# A nanobody against the YcgL domain protein Sama_1929

The target is Sama_1929, a YcgL domain-containing protein from Shewanella amazonensis.

Target sequence: MICAVYKSSRKQETYLFVPKRDDFSQVPEPLLQMFGTPLLVMLLPLDRKEKLGIADIDKVRSELAQKGYYLQLPPPKDNLLTQHRRDLGIED

Starting nanobody sequence: EVQLVESGGRLVRTGGSLRLSCAASGRTSSIRDNGWFRQAPGKEREVVAAIIVIYGVTWHADFVKGRFTISRDNAKNTVYLQMNSLKPEDTAVYYCAAAVTVNFPGTEYDYWGQGTQVTVSS

Predicted complex (target, then binder):
């Protein structure tokens, strides 16, 4: 199984995976508007179980099969101080 | 590691309004997506609305468009469902859900609340 991976023209570190190149028919309209012009980055084979910068290839495969797209958002901006406070039980 | 608690469900008249709340606790920084679902007796659970946390992008099912609005207060880790122009067919248990990936709109969420009953009388 090969999917097409696009980079968002509007949002940094935001990628959209679809099972068929140039087919965004299964992607909700508000998501496409947020995403902007899709910029093709690569065609990705999903048959491999390699750990190459994708947090969970099994999750990508599952969501493509169920919904016809997968949206990868940037990691949350960790506020190290905020996270440290929560680890100590201190409220933000 | 994320707990969700819904509140606000009650009996209201047809045409009435109600706001549901869903407070999240635990490792809330991992939440990327919130959704509201409902399940009426004898029916399958269905997605009502969804929101992407960091962008505030919302989606609403066609059967509630113009009547229901999902929103989120990121500082409080609380998601809301504002329900207007309620109809008897909106009677259901409403569930809050959270996912660590974008699941928009989707059926696979990682964490679920216990549900809150909404009853709309004719």
């Amino acid at each position: 199984m090969i999917c097409a991976v696009y980079k968002s023209s509007r949002k940094q570190e935001t990628y959209l995976f679809v099972p068929k190149r140039d087919d965004f028919s299964q992607v909700p309209e508000p998501l496409l508007q947020m995403f902007g012009t899709p910029l093709l980055v690569m065609l990705l084979p999903l048959d491999r179980k390699e750990k190459l910068g994708i947090a969970d290839i099994d999750k990508v495969r599952s969501e493509l099969a169920q919904k016809g797209y997968y949206l990868q958002l940037p990691p949350p901006k960790d506020n190290l101080l905020t996270q440290h406070r929560r680890d100590l039980g201190i409220e933000d | 590691e994320v707990q969700l608690v819904e509140s606000g469900g009650r009996l209201v008249r047809t045409g009435g309004s109600l706001r549901l709340s869903c407070a999240a606790s635990g490792r809330t920084s991992s939440i990327r997506d919130n959704g509201w679902f409902r399940q009426a007796p004898g029916k399958e659970r269905e997605v009502v609305a969804a929101i992407i946390v960091i962008y505030g992008v919302t989606w609403h099912a066609d059967f509630v468009k113009g009547r229901f609005t999902i929103s989120r207060d990121n500082a409080k880790n609380t998601v809301y469902l504002q329900m207007n122009s309620l109809k008897p067919e909106d009677t259901a248990v409403y569930y809050c859900a959270a996912a660590v990936t974008v699941n928009f709109p989707g059926t696979e969420y990682d964490y679920w609340g216990q549900g809150t009953q909404v009853t709309v009388s004719s």

The site on the target combines helix residues (P30, L31, M34, K59, E63, Q66, K67), strand residues (T14, Y70, L71) and loop residues (K11, Q12, P28, Y69, L73, P74). Numbering runs sequentially along each chain, without an antibody scheme.

All structures and effects described here are computed predictions, untested by experiment. Each mutant is built from the best design so far, called the current lead, and compared with it. The first lead is the starting nanobody, which cannot be placed reliably on the target, so its residues have no assignable contacts.

## The binder's CDR3 loop

What happens to predicted binding if we go with E108→N, which removes a negative charge from CDR3?

Result: Very little; it is roughly unchanged. The mutant has no dependable pose either, and the change is not kept.

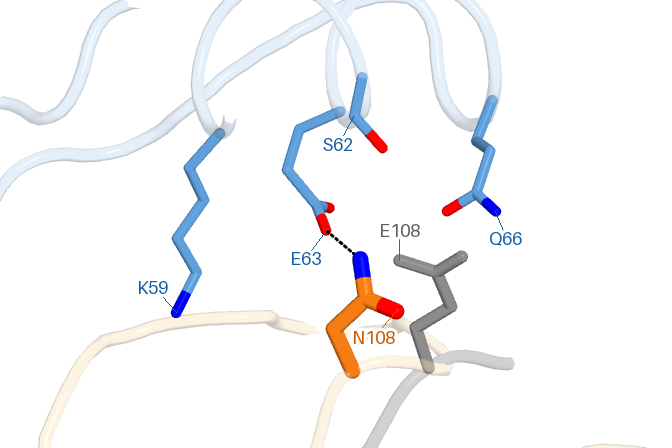
Binder E108→N with target K59, S62, E63 and Q66, showing the old side chain in gray, the new one in orange and target residues in blue. Throughout, dashed lines are the polar contacts of just the one model drawn; a bond that most other predictions lack is treated as absent in the text.

Up, down or flat: how does T107→L, a swap from polar to hydrophobic, affect modelled binding?

Result: Flat. The mutant fares as poorly as the current lead, with no settled placement.

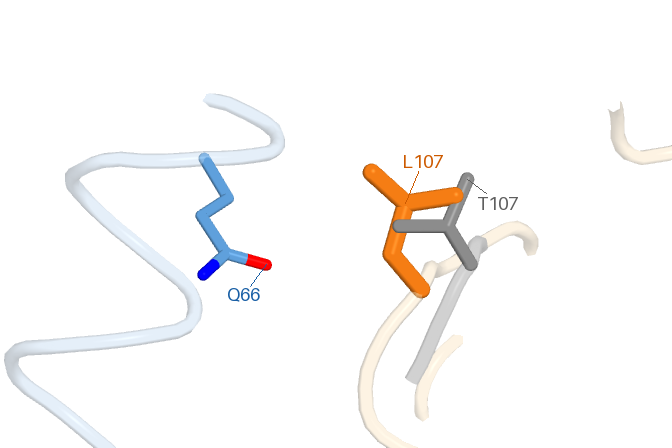
Binder T107→L with target Q66.

How is the computed favourability of binding affected by P105→I, which lifts proline's constraint on the backbone?

Result: It is unaffected and stays poor. The pose remains uncertain, and proline stays.

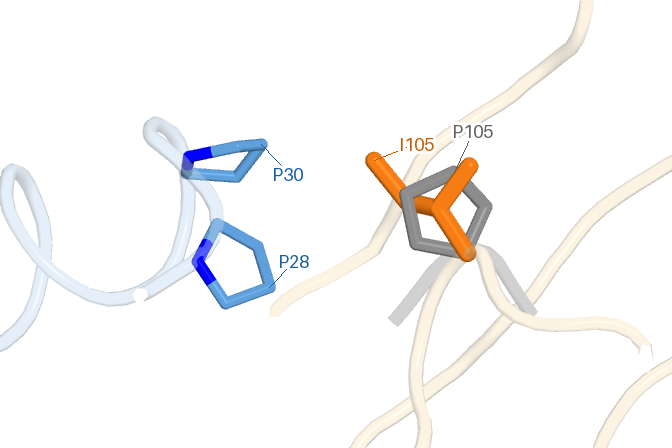
Binder P105→I with target P28 and P30, the old binder laid onto the new pose.

## Across the binder's three loops

Better, worse or tie: which prediction fits a mutant combining R32→I in CDR1, Y55→F in CDR2 and E108→N in CDR3?

Result: Tie. Removing two charges and a hydroxyl yields no credible interface, and none of the changes is kept.

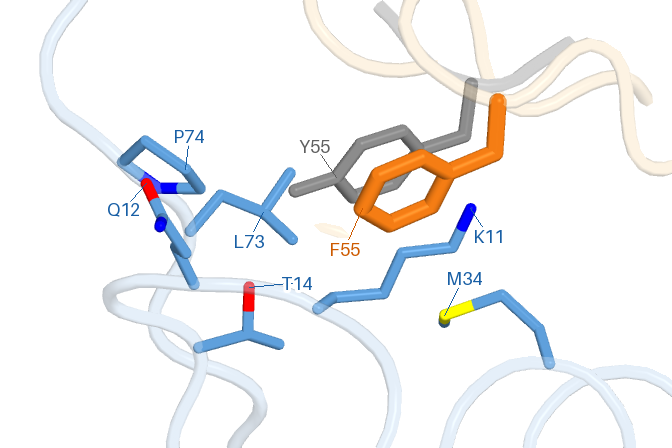
Binder Y55→F with target K11, Q12, T14, M34, L73 and P74.

Is I52→M, which puts a more flexible hydrophobic side chain in CDR2, predicted to harm binding?

Result: No, it is likely neutral. The mutant is just as poor and just as hard to place, so the current lead stands.

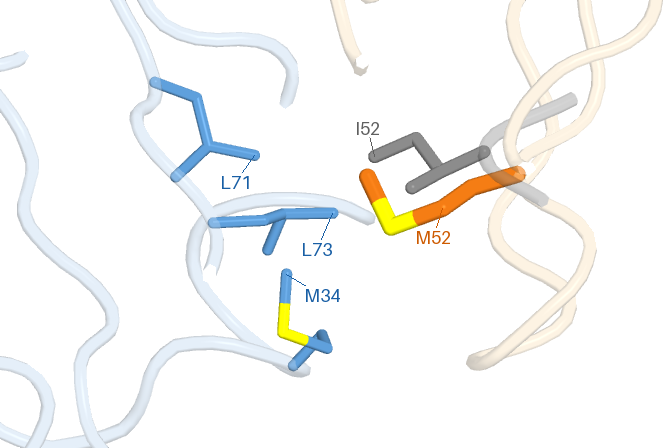
Binder I52→M with target M34, L71 and L73.

What happens to predicted binding with F104→V, which trades a CDR3 aromatic ring for a small branched group?

Result: Nothing really; it stays poor. Without a trustworthy pose, contacts offer no explanation.

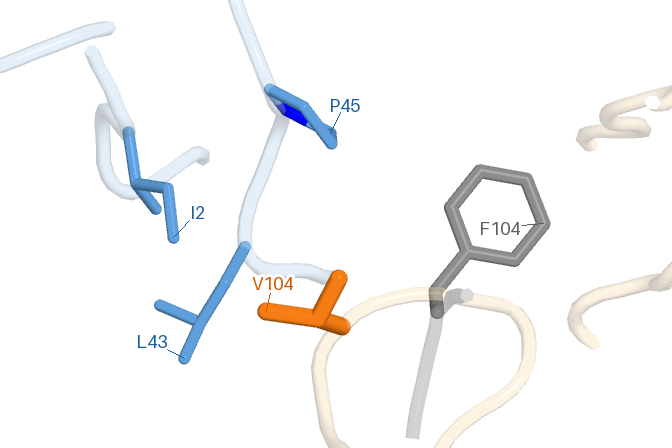
Binder F104→V with target I2, L43 and P45, the old binder laid onto the new pose.

Does modelled binding go up, go down or stay flat with T28→W in CDR1, Y55→I in CDR2 and P105→I in CDR3?

Result: Flat. A hydrophobic substitution in each loop still leaves the nanobody unplaced, and all three are dropped.

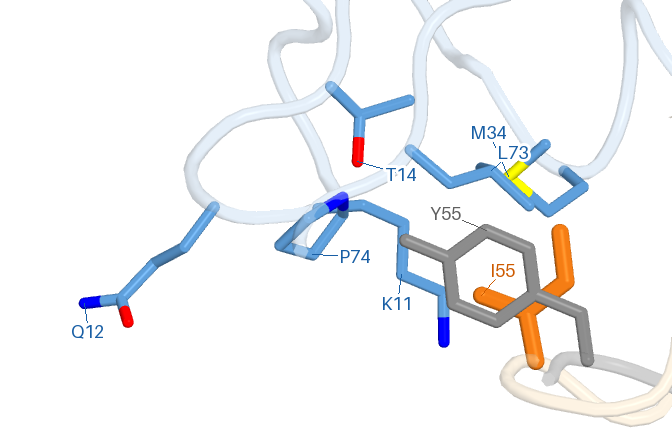
Binder Y55→I with target K11, Q12, T14, M34, L73 and P74.

How does V102→K, which adds a positive charge to CDR3, affect the expected favourability of binding?

Result: It is unaffected, remaining poor. No partner for the lysine can be identified with confidence.

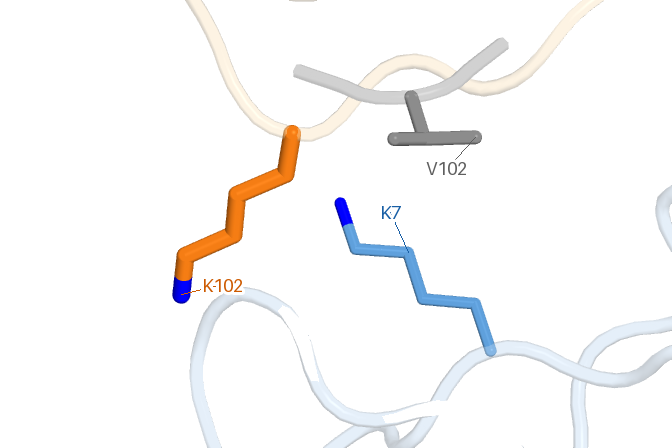
Binder V102→K with target K7, the old binder laid onto the new pose.

Is V57→F, which enlarges a hydrophobic CDR2 side chain, predicted to be better, worse or a tie?

Result: Tie. The pose is again unresolved, and the starting nanobody remains the current lead.

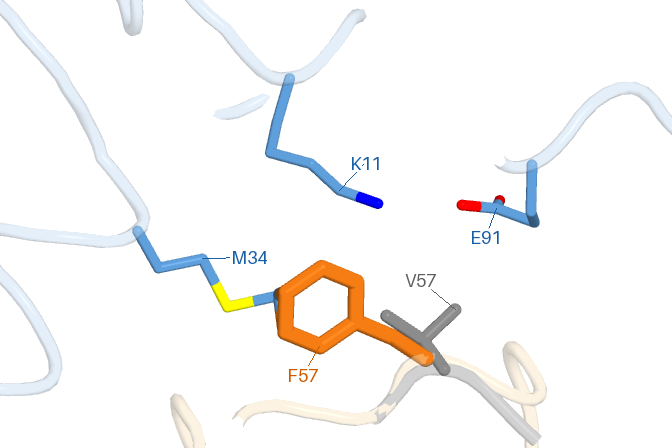
Binder V57→F with target K11, M34 and E91, the old binder laid onto the new pose.

Is F104→M, which replaces the rigid CDR3 ring with a flexible chain, expected to harm binding?

Result: No, it is likely slightly beneficial, and this mutant becomes the current lead. Its placement is still unreliable, so contacts cannot explain the small gain.

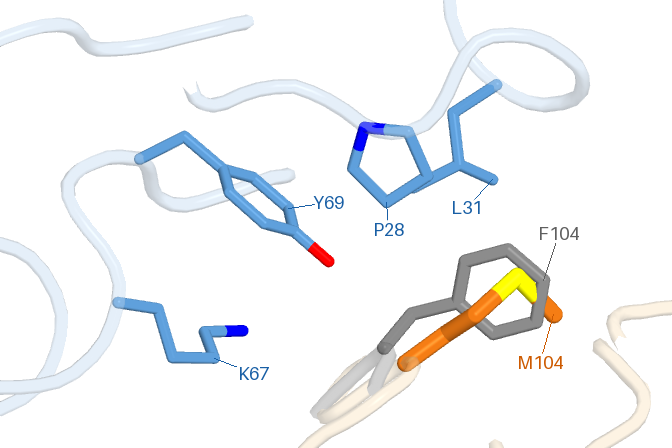
Binder F104→M with target P28, L31, K67 and Y69.

## Binder position 32 and the CDR3 stretch from 105 to 108

What happens to predicted binding if we combine R32→A, G106→T and T107→G, at positions with no assignable contacts so far?

Result: It improves, and all three changes join M104 in the current lead. The nanobody now has a definable pose. Its A32 only grazes target L73, while its T106 and G107 brush target K67.

The firmer contacts lie elsewhere, including binder Y55 and M104. Removing a bulky arginine or moving the flexible glycine may let those residues settle against the target, but no single change can be credited.

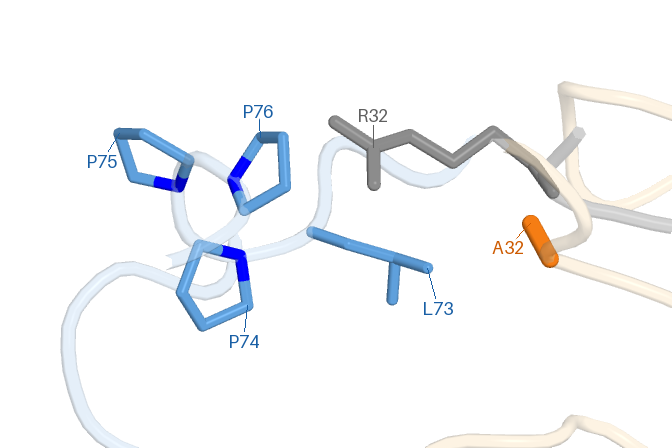
Binder R32→A with target L73, P74, P75 and P76.

Up, down or flat: how do A32→W, P105→I and E108→H together affect modelled binding? The old residues make only glancing contact with target L73, P28 and Q66, respectively.

Result: Down, by a lot. The reliable pose is lost and the mutant is discarded. Tryptophan may be too bulky here, or proline may help shape CDR3, though neither effect can be separated from the loss of glutamate.

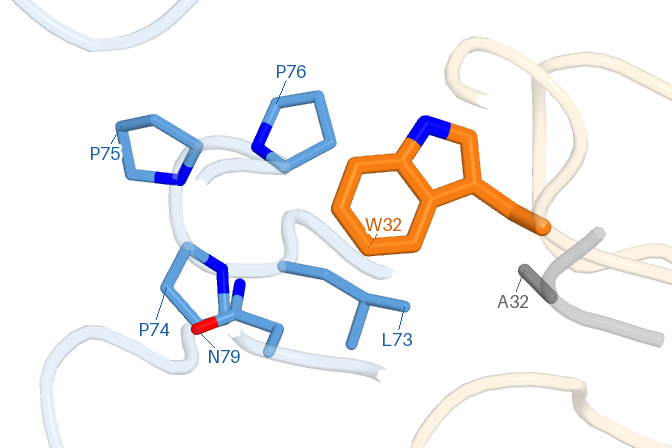
Binder A32→W with target L73, P74, P75, P76 and N79.

How is the computed favourability of binding affected by T106→Y, where the binder's threonine just reaches target K67?

Result: It is essentially unaffected, and T106 stays. The tyrosine makes no consistent contact with the target, which probably explains why the added ring brings nothing.

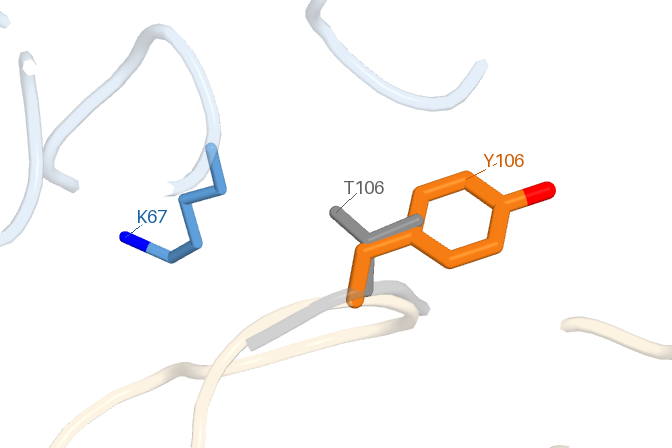
Binder T106→Y with target K67.

## CDR2 and CDR3 against the target surface

Better, worse or tie: what is predicted for Y55→K, T101→Y and G107→D together? Binder Y55 rests against target K11, M34 and L73 and hydrogen-bonds to target T14. Binder T101 lies against target K59, and binder G107 skims target K67.

Result: Worse, by a wide margin. The mutant can no longer be placed with confidence, and the current lead is retained.

Tyrosine offers a broad face for nonpolar packing and a hydroxyl for hydrogen bonding. Lysine would replace these poorly and put a positive charge near target K11. That is a plausible cause, but crowding at binder position 101 or lost flexibility at 107 could also contribute.

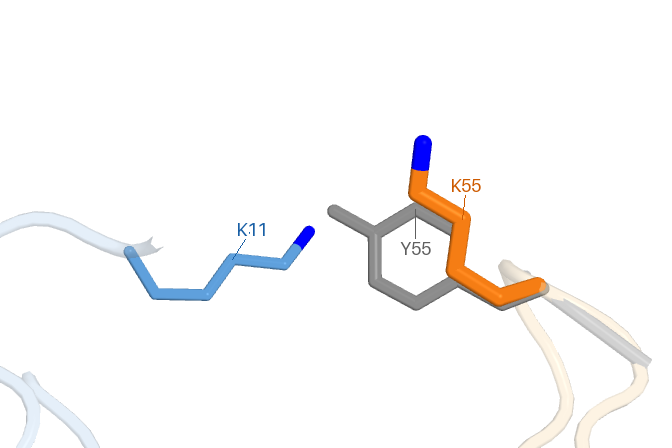
Binder Y55→K with target K11, the old binder laid onto the new pose.

Is M104→F, which restores the starting residue, predicted to harm binding? Binder M104 sits against target L31 and makes a backbone hydrogen bond to target Y69.

Result: No, it is likely beneficial, by a large margin, and the mutant becomes the current lead. F104 keeps the backbone bond to target Y69 and now lies against target P28. Binder N103 gains a hydrogen bond to target K67, while binder I52 and V102 lose their packing with target L31 and L73, respectively.

Aromatic rings pack well on proline, and this contact may seat CDR3 more favourably. Yet methionine has the slight edge before positions 32, 106 and 107 change, so the ring's advantage appears to depend on its surroundings.

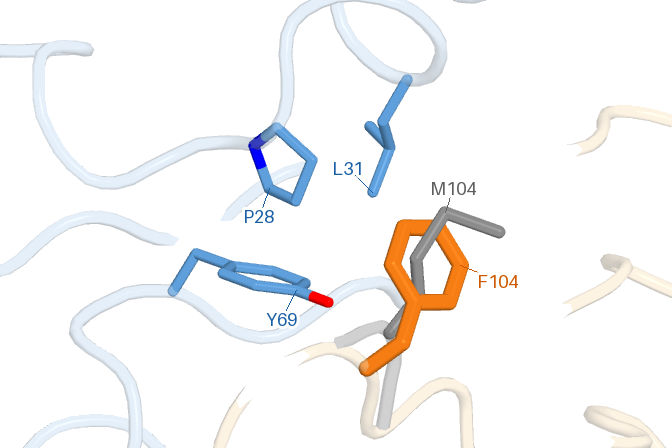
Binder M104→F with target P28, L31 and Y69.

## The whole interface

The best design overall carries R32→A, G106→T and T107→G, with the original F104. It is predicted to bind far better than the start, and its modelled interface is moderately confident.

Final nanobody sequence: EVQLVESGGRLVRTGGSLRLSCAASGRTSSIADNGWFRQAPGKEREVVAAIIVIYGVTWHADFVKGRFTISRDNAKNTVYLQMNSLKPEDTAVYYCAAAVTVNFPTGEYDYWGQGTQVTVSS

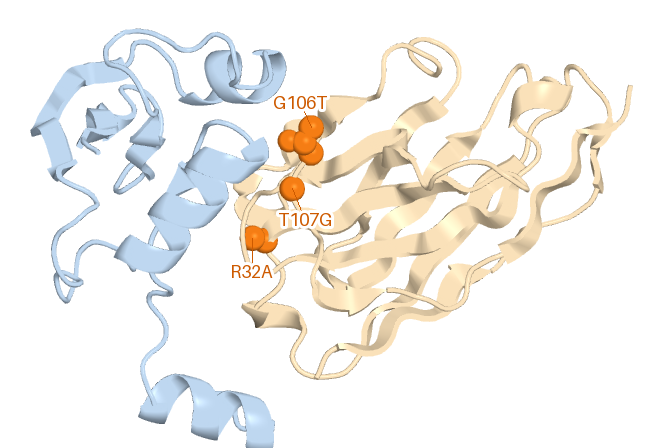
The final complex, with the target in pale blue, the binder in pale orange and the side chains that differ from the start as orange spheres.

What does this target want from a binder?

The predictions favour a hydrophobic, aromatic CDR2 face. Binder I54 meets target L73, binder V57 covers target P30 and M34, and binder W59 also rests on target P30. Binder Y55 packs against target K11, M34 and L73 while hydrogen-bonding to target T14. These preferences come mainly from the modelled contacts, since no single CDR2 change is tried in a well-placed design.

In CDR3, they favour a mix of hydrogen bonding and packing. The binder's small polar T101 and N103 bond to target E63 and K67, respectively. Its nonpolar V102 sits on target L71, with a backbone bond to target K67, and its aromatic F104 sits on target P28, with a backbone bond to target Y69.

At the margins, the predictions favour binder A32, T106 and G107 as a set, although these hardly touch the target. They disfavour tryptophan at 32 combined with replacing P105 and E108, and lysine at 55 combined with tyrosine at 101 and aspartate at 107. Adding hydrophobic bulk alone brings no predicted gain in the starting design, and neither does a ring at 106 that finds nothing to pack against.